Designing a nanobody against SpoVG

The target is SpoVG, a putative septation protein from bacteria. The site combines a stretch of its C-terminal helix with neighbouring strands and loops, and offers a hydrophobic patch bordered by polar and charged side chains.

Target sequence: MEVTEVKVFPVQEDRLKAYVTITFDHCFVVRDLKVISGNNGLFVAMPSKKRKDGTYRDMAHPLNNETRQMIESKVLEEYQKEIQKKL

Starting nanobody: EVQLVESGGGLVQPGGSLTLSCAASGSSFSFFYMAWYRQAPGKKRELVAGILNANVTNYMDSVKGRFTISRDNAKNSVYLQMNSLRAEDTAVYYCAAVDLRSISGSKYWGQGTLVTVSS

Residues are numbered sequentially along each chain, without an antibody numbering scheme. All structures and binding outcomes here are computational predictions, and none is measured.

In the starting model, binder Tyr33, Leu52, Val56, Val98 and Leu100 cover the patch formed by target Leu42, Leu76, Ile83 and Leu87. The binder's Tyr37, Ala96 and Trp109 also gather around target Leu87. Each mutant carries substitutions in the nanobody and is built on, and compared with, the best design so far, called the current lead.

1. Tyr33Arg + Arg101Asn is predicted to render the binder far less potent at binding the target. In CDR1, Tyr33 lies against target Gln80, Ile83, Gln84 and Leu87 and hydrogen bonds to Gln84, while Arg101 in CDR3 only grazes target Asp14 and Lys17. The mutant cannot be placed reliably. Trading a central aromatic ring for a charge is the likelier cause, though the substitutions are not separated. The starting design remains the lead.

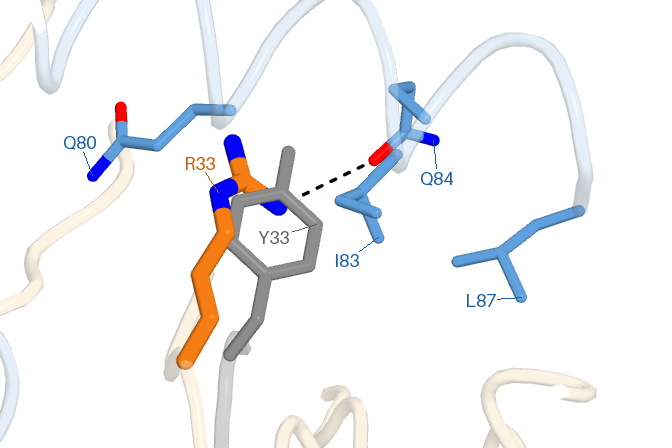
Tyr33Arg beside target Gln80, Ile83, Gln84 and Leu87, with the old side chain gray, the new one orange and target residues blue. Dashes in these pictures mark polar contacts in a single prediction; only those that persist from model to model count as bonds in the text.

2. Adding Val56Tyr to the binder should make binding much weaker. Val56 in CDR2 rests on Leu76 and Glu77 of the target helix, and with tyrosine there the model finds no dependable arrangement. The ring is probably too large for a spot that accommodates a short, branched side chain. Valine stays.

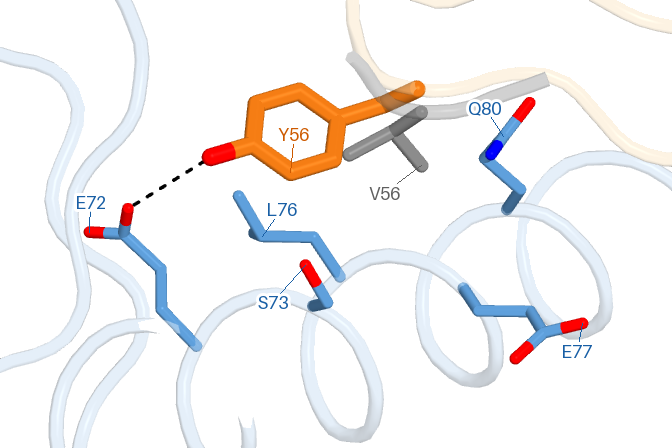
Val56Tyr near target Ser73, Leu76, Glu77 and Gln80.

3. With Leu52Phe, binding is expected to fall sharply relative to the current lead. Leu52 in CDR2 meets target Leu42 and Leu76, whereas the mutant's position is uncertain. Phenylalanine is hydrophobic too, which suggests that shape matters here: a broad, rigid ring may not fit against the target leucines. Leucine is kept.

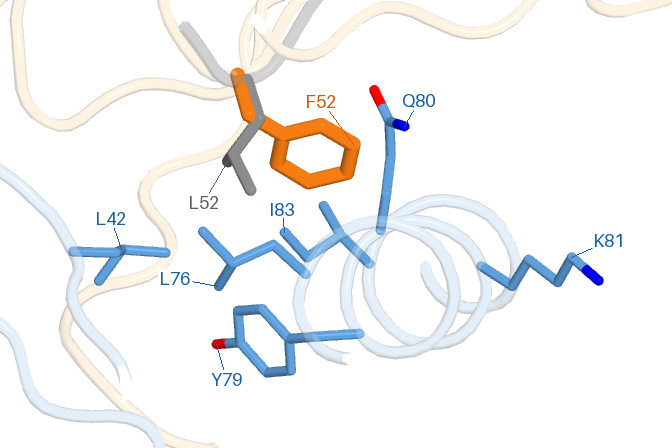
Leu52Phe overlaid on the lead's pose, with target Leu42, Leu76, Tyr79, Gln80 and Ile83.

4. Ile103Arg + Gly105Leu, both in CDR3, makes the binder more potent in the prediction. Ile103 contacts only target Gln12, but arginine lies along Gln12 and Glu13 and forms a salt bridge with Asp14. Binder Gly105 has no consistent partner, and leucine just brushes target Lys17 and Tyr79. A positive charge facing an acidic loop is a plausible explanation, although the leucine may contribute. Both substitutions enter the lead.

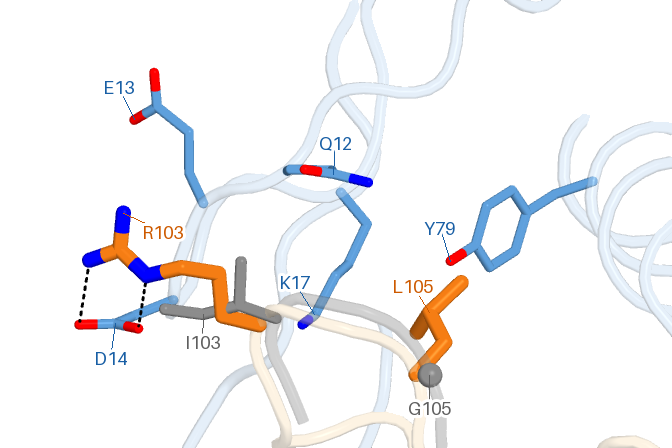
Ile103Arg + Gly105Leu with target Gln12, Glu13, Asp14, Lys17 and Tyr79.

5. Introducing Arg103His should weaken binding. Histidine still lies against target Gln12 and Glu13, but the salt bridge to Asp14 disappears. Being shorter and mostly uncharged, it is presumably a poorer partner for this loop. The lead keeps arginine.

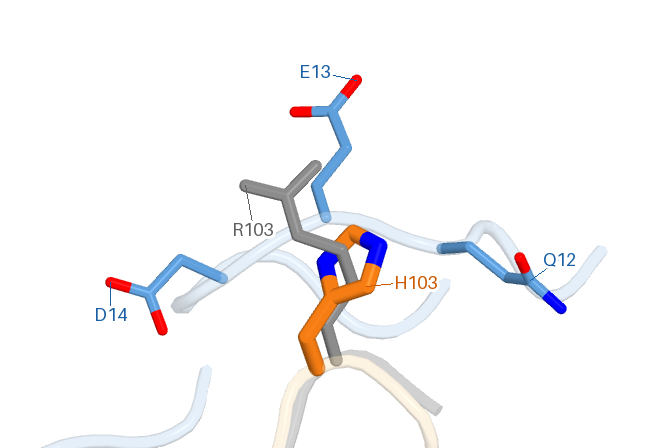
Arg103His next to target Gln12, Glu13 and Asp14.

6. For Asn58Ser + Arg103His, binding is expected to stay about level with the current lead. His103 now contacts only target Gln12, while serine at CDR2 position 58 preserves asparagine's hydrogen bond to target Gln84. Comparison with mutant 5 suggests that serine offsets the cost of histidine, but the contacts do not show how. Neither is adopted.

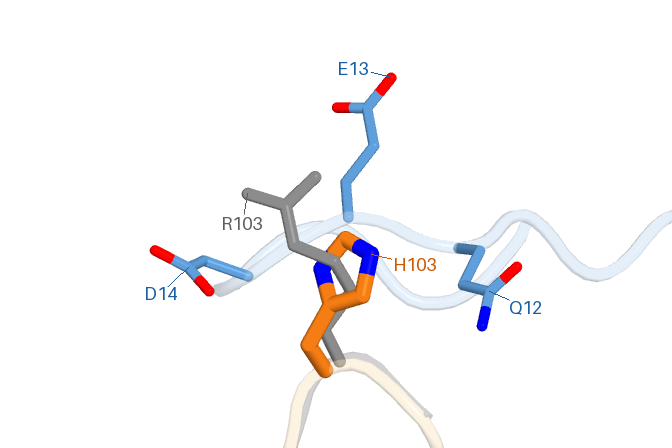
The Arg103His part of this mutant, with target Gln12, Glu13 and Asp14.

7. Leu100Gly leaves the binder far less potent by prediction. Leu100 in CDR3 sets its side chain against target Leu42 and Ile83, and its backbone hydrogen bonds to target Lys17. The glycine mutant yields no trustworthy complex. Removing the side chain likely empties a hydrophobic contact between strand and helix, and may also loosen the binder's loop. Leu100 stays.

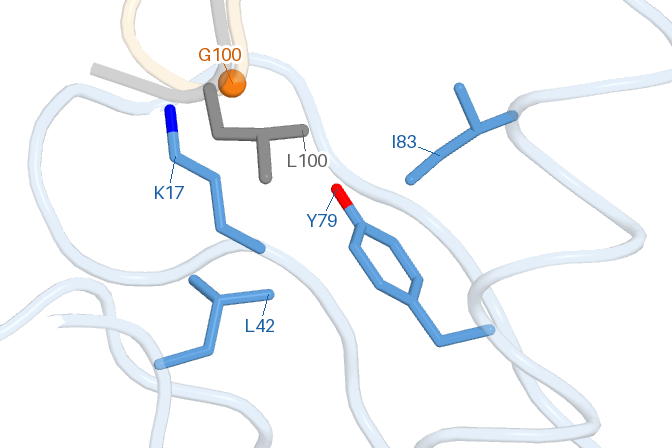
Leu100Gly superimposed on the lead's pose, with target Lys17, Leu42, Tyr79 and Ile83.

8. Adding Tyr33Asn + Leu105Gly should make binding much weaker. The mutant has no reliable placement, so only the old contacts offer clues. Asparagine is too small to cover the stretch from target Gln80 to Leu87 as tyrosine does, while position 105 gives up only glancing contact and returns to its starting residue. That points to the lost ring without isolating it. The lead is unchanged.

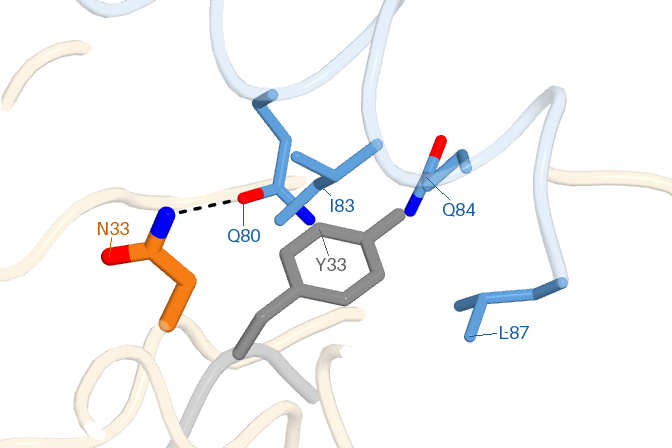
Tyr33Asn facing target Gln80, Ile83, Gln84 and Leu87.

9. With Val56Gln + Lys107Tyr, binding is expected to drop far below that of the current lead. Val56 sits on target Leu76 and Glu77, and Lys107 in CDR3 on target Lys86 and Leu87. The new contacts cannot be read with confidence. A longer side chain at 56 may again fit poorly, as in mutant 2, but the bulky ring at 107 could also be responsible. Both are dropped.

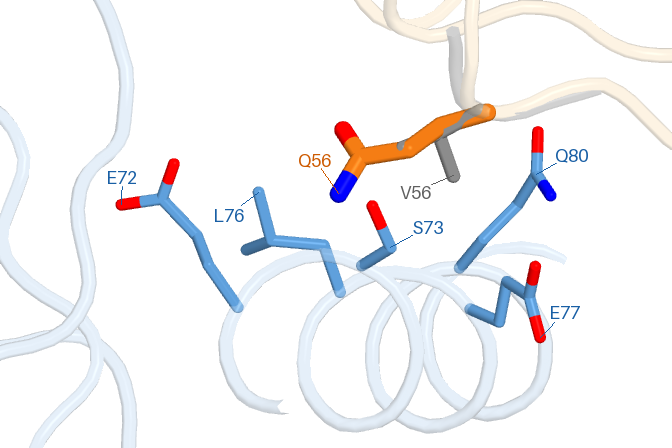
Val56Gln overlaid on the lead's pose, near target Ser73, Leu76, Glu77 and Gln80.

10. Leu100Gln is predicted to render the binder less potent. Glutamine keeps the backbone hydrogen bond to target Lys17 and the contacts with Leu42 and Ile83, and it adds packing and a hydrogen bond with target Tyr79. Extra contacts need not mean a better interface: burying a polar amide among hydrophobic groups probably costs more than the new bond returns. Leucine is retained.

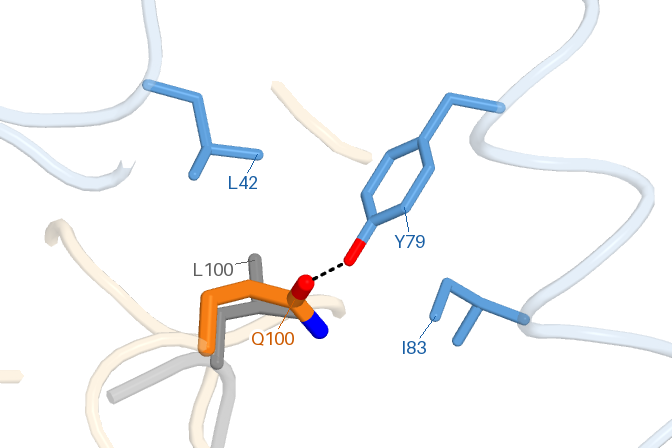
Leu100Gln among target Leu42, Tyr79 and Ile83.

11. Adding Lys107Gly should make binding tighter. Lysine lies against target Lys86 and Leu87, which glycine hardly reaches. Elsewhere, binder Leu52 and Val56 gain contact with target Gln80, and binder Tyr33 loses target Leu87. Removing a positive charge beside the target's lysine may relieve repulsion, or glycine may let the nanobody settle differently on the helix. This mutant becomes the current lead.

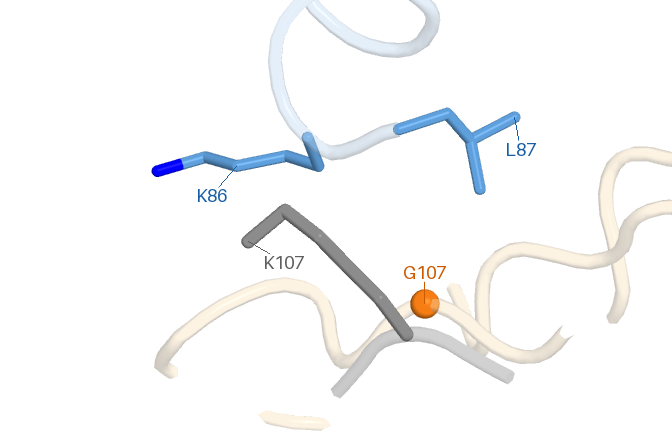
Lys107Gly beside target Lys86 and Leu87.

12. Once Arg103Ile is made, binding is expected to remain roughly level with the current lead. In this lead's model, Arg103 contacts only target Glu13 and lacks its earlier salt bridge, while isoleucine lies along Gln12, Glu13 and Asp14. Packing can apparently stand in for charge here, a reason not to credit mutant 4 to the salt bridge alone. Arginine stays.

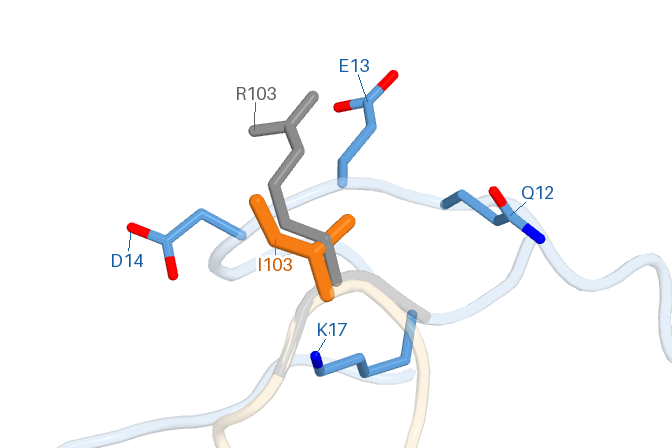
Arg103Ile with target Gln12, Glu13, Asp14 and Lys17.

13. Ile51Leu + Val56Thr leaves predicted potency about where it was. Either side chain at CDR2 position 51 only skims target Gln80. Thr56 holds on to target Leu76 but gives up Glu77 and Gln80. Threonine is close to valine in size and branching, which may explain why it is tolerated where the larger replacements appear not to be. The pair is not carried forward.

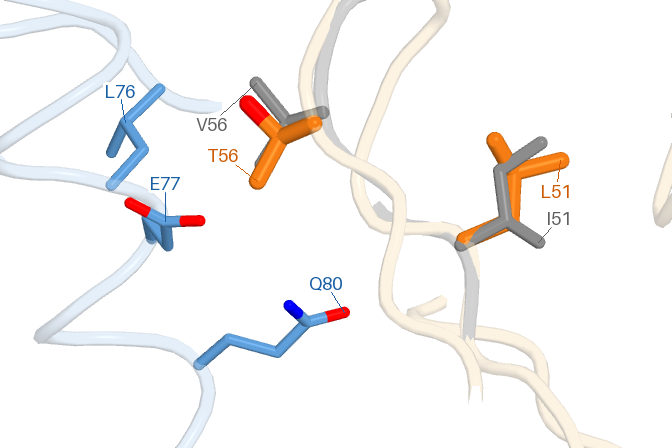
Ile51Leu + Val56Thr near target Leu76, Glu77 and Gln80.

14. Introducing Tyr33Leu + Asn58Thr should weaken binding greatly. Leu33 still touches target Gln80, Ile83 and Gln84 but makes no hydrogen bond to Gln84. Binder Asn58 only grazes target Gln80 and Gln84 in this lead, whereas threonine presses on Gln80 and Lys81. The wider interface shifts too: binder Tyr37 hydrogen bonds to the backbone of target Gln84, and the backbones of binder Ile51 and Leu52 bond to target Gln80. Binder Leu52 and Val56 stop packing against that glutamine, and binder Phe31 leaves target Asn39. The new bonds seemingly cannot pay for the altered fit, which either substitution could cause. The lead stands.

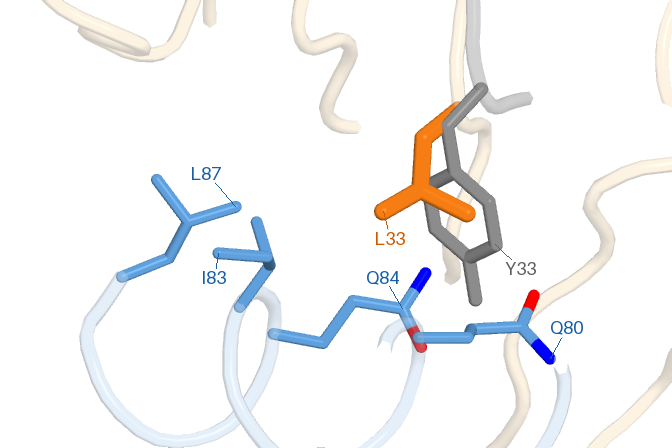
Tyr33Leu against target Gln80, Ile83, Gln84 and Leu87.

15. For Leu52Lys + Gly107Asp, binding is expected to decrease steeply relative to the current lead. Leu52 contacts target Leu42, Leu76 and Gln80, while Gly107 sits at the fringe near target Lys86 and Leu87. No convincing complex emerges for the mutant. Lysine would put a charge against the hydrophobic patch, and aspartate could restrict a backbone that glycine leaves free, so either may be at fault. Neither is kept.

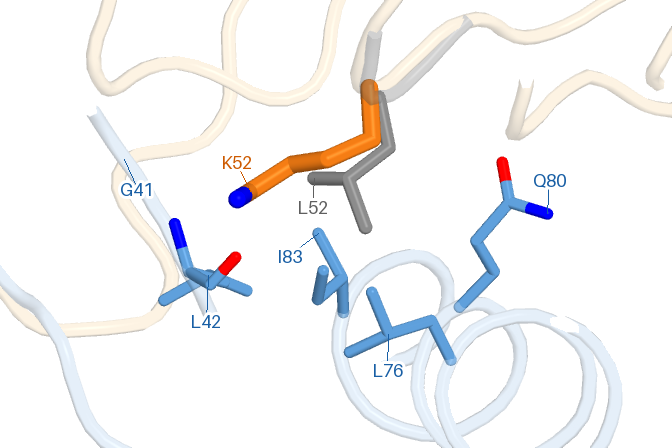
Leu52Lys laid over the lead's pose, with target Gly41, Leu42, Leu76, Gln80 and Ile83.

16. Phe31Ile + Ser106Lys is predicted to render the binder more potent. In CDR1, Phe31 rests on target Asn39, whereas isoleucine rests on Gly41 in the same loop. CDR3 position 106 has no lasting target contact before or after. Binder Arg103 gains packing against target Asp14, and binder Val56 loses target Gln80. Isoleucine may suit the loop better, or lysine may act indirectly through CDR3, but their effects are not separated. Both join the lead.

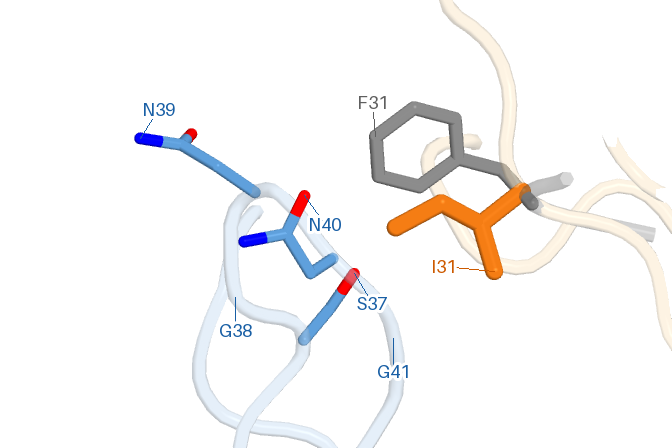
Phe31Ile beside target Ser37, Gly38, Asn39, Asn40 and Gly41.

17. Adding Tyr33Phe + Asn58Ser should make little difference to binding. Phenylalanine keeps tyrosine's contacts with target Gln80, Ile83 and Gln84 but loses its hydrogen bond. Ser58 bonds to target Gln84, as asparagine does, and also to Gln80. The ring at 33 seems to matter more than its hydroxyl, although serine may be compensating. The lead does not change.

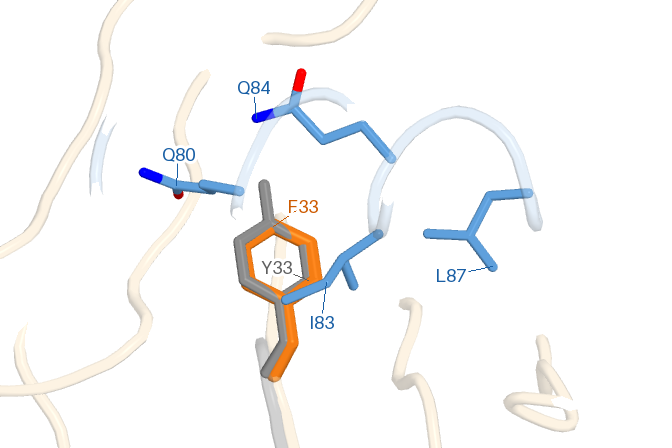
Tyr33Phe alongside target Gln80, Ile83, Gln84 and Leu87.

The best design is mutant 16, which carries Phe31Ile + Ile103Arg + Gly105Leu + Ser106Lys + Lys107Gly. It is predicted to bind far better than the starting nanobody, and its interface is modelled with confidence.

Final sequence: EVQLVESGGGLVQPGGSLTLSCAASGSSFSIFYMAWYRQAPGKKRELVAGILNANVTNYMDSVKGRFTISRDNAKNSVYLQMNSLRAEDTAVYYCAAVDLRSRSLKGYWGQGTLVTVSS

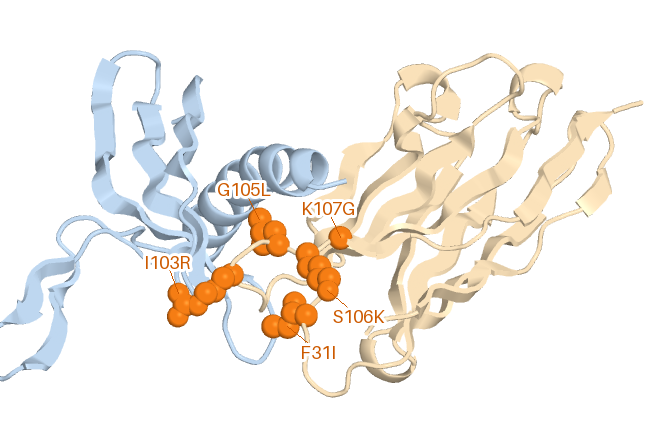
The final complex, with the target pale blue, the binder pale orange and side chains that differ from the start as orange spheres.

The predictions favor a binder that preserves a closely fitted hydrophobic centre. That means an aromatic ring at 33 over target Gln80, Ile83 and Gln84, leucines at 52 and 100 against target Leu42 and the helix, and a small branched residue at 56 on target Leu76. Asparagine or serine at 58 supplies a hydrogen bond to target Gln84. Binder Tyr37, Ala96, Val98 and Trp109 surround target Leu87 in both the starting and final models, though none is varied.

The predicted gains come from the rim. Glycine is preferred to lysine at 107, next to target Lys86, and is the only gain over a lead made by a single substitution. Binder Ile31 with Lys106, and Arg103 with Leu105, help as pairs. Arginine complements the target's acidic Glu13 and Asp14, although isoleucine does about as well once the binder has Gly107.

The predictions argue against enlarging binder positions 52 or 56, and against removing the side chain at 100 or making it polar. On the less direct evidence of paired substitutions, they also disfavor a charge at 52 and loss of the aromatic ring at 33. At the centre of this site, added hydrogen bonds do not appear to make up for a poorer hydrophobic fit.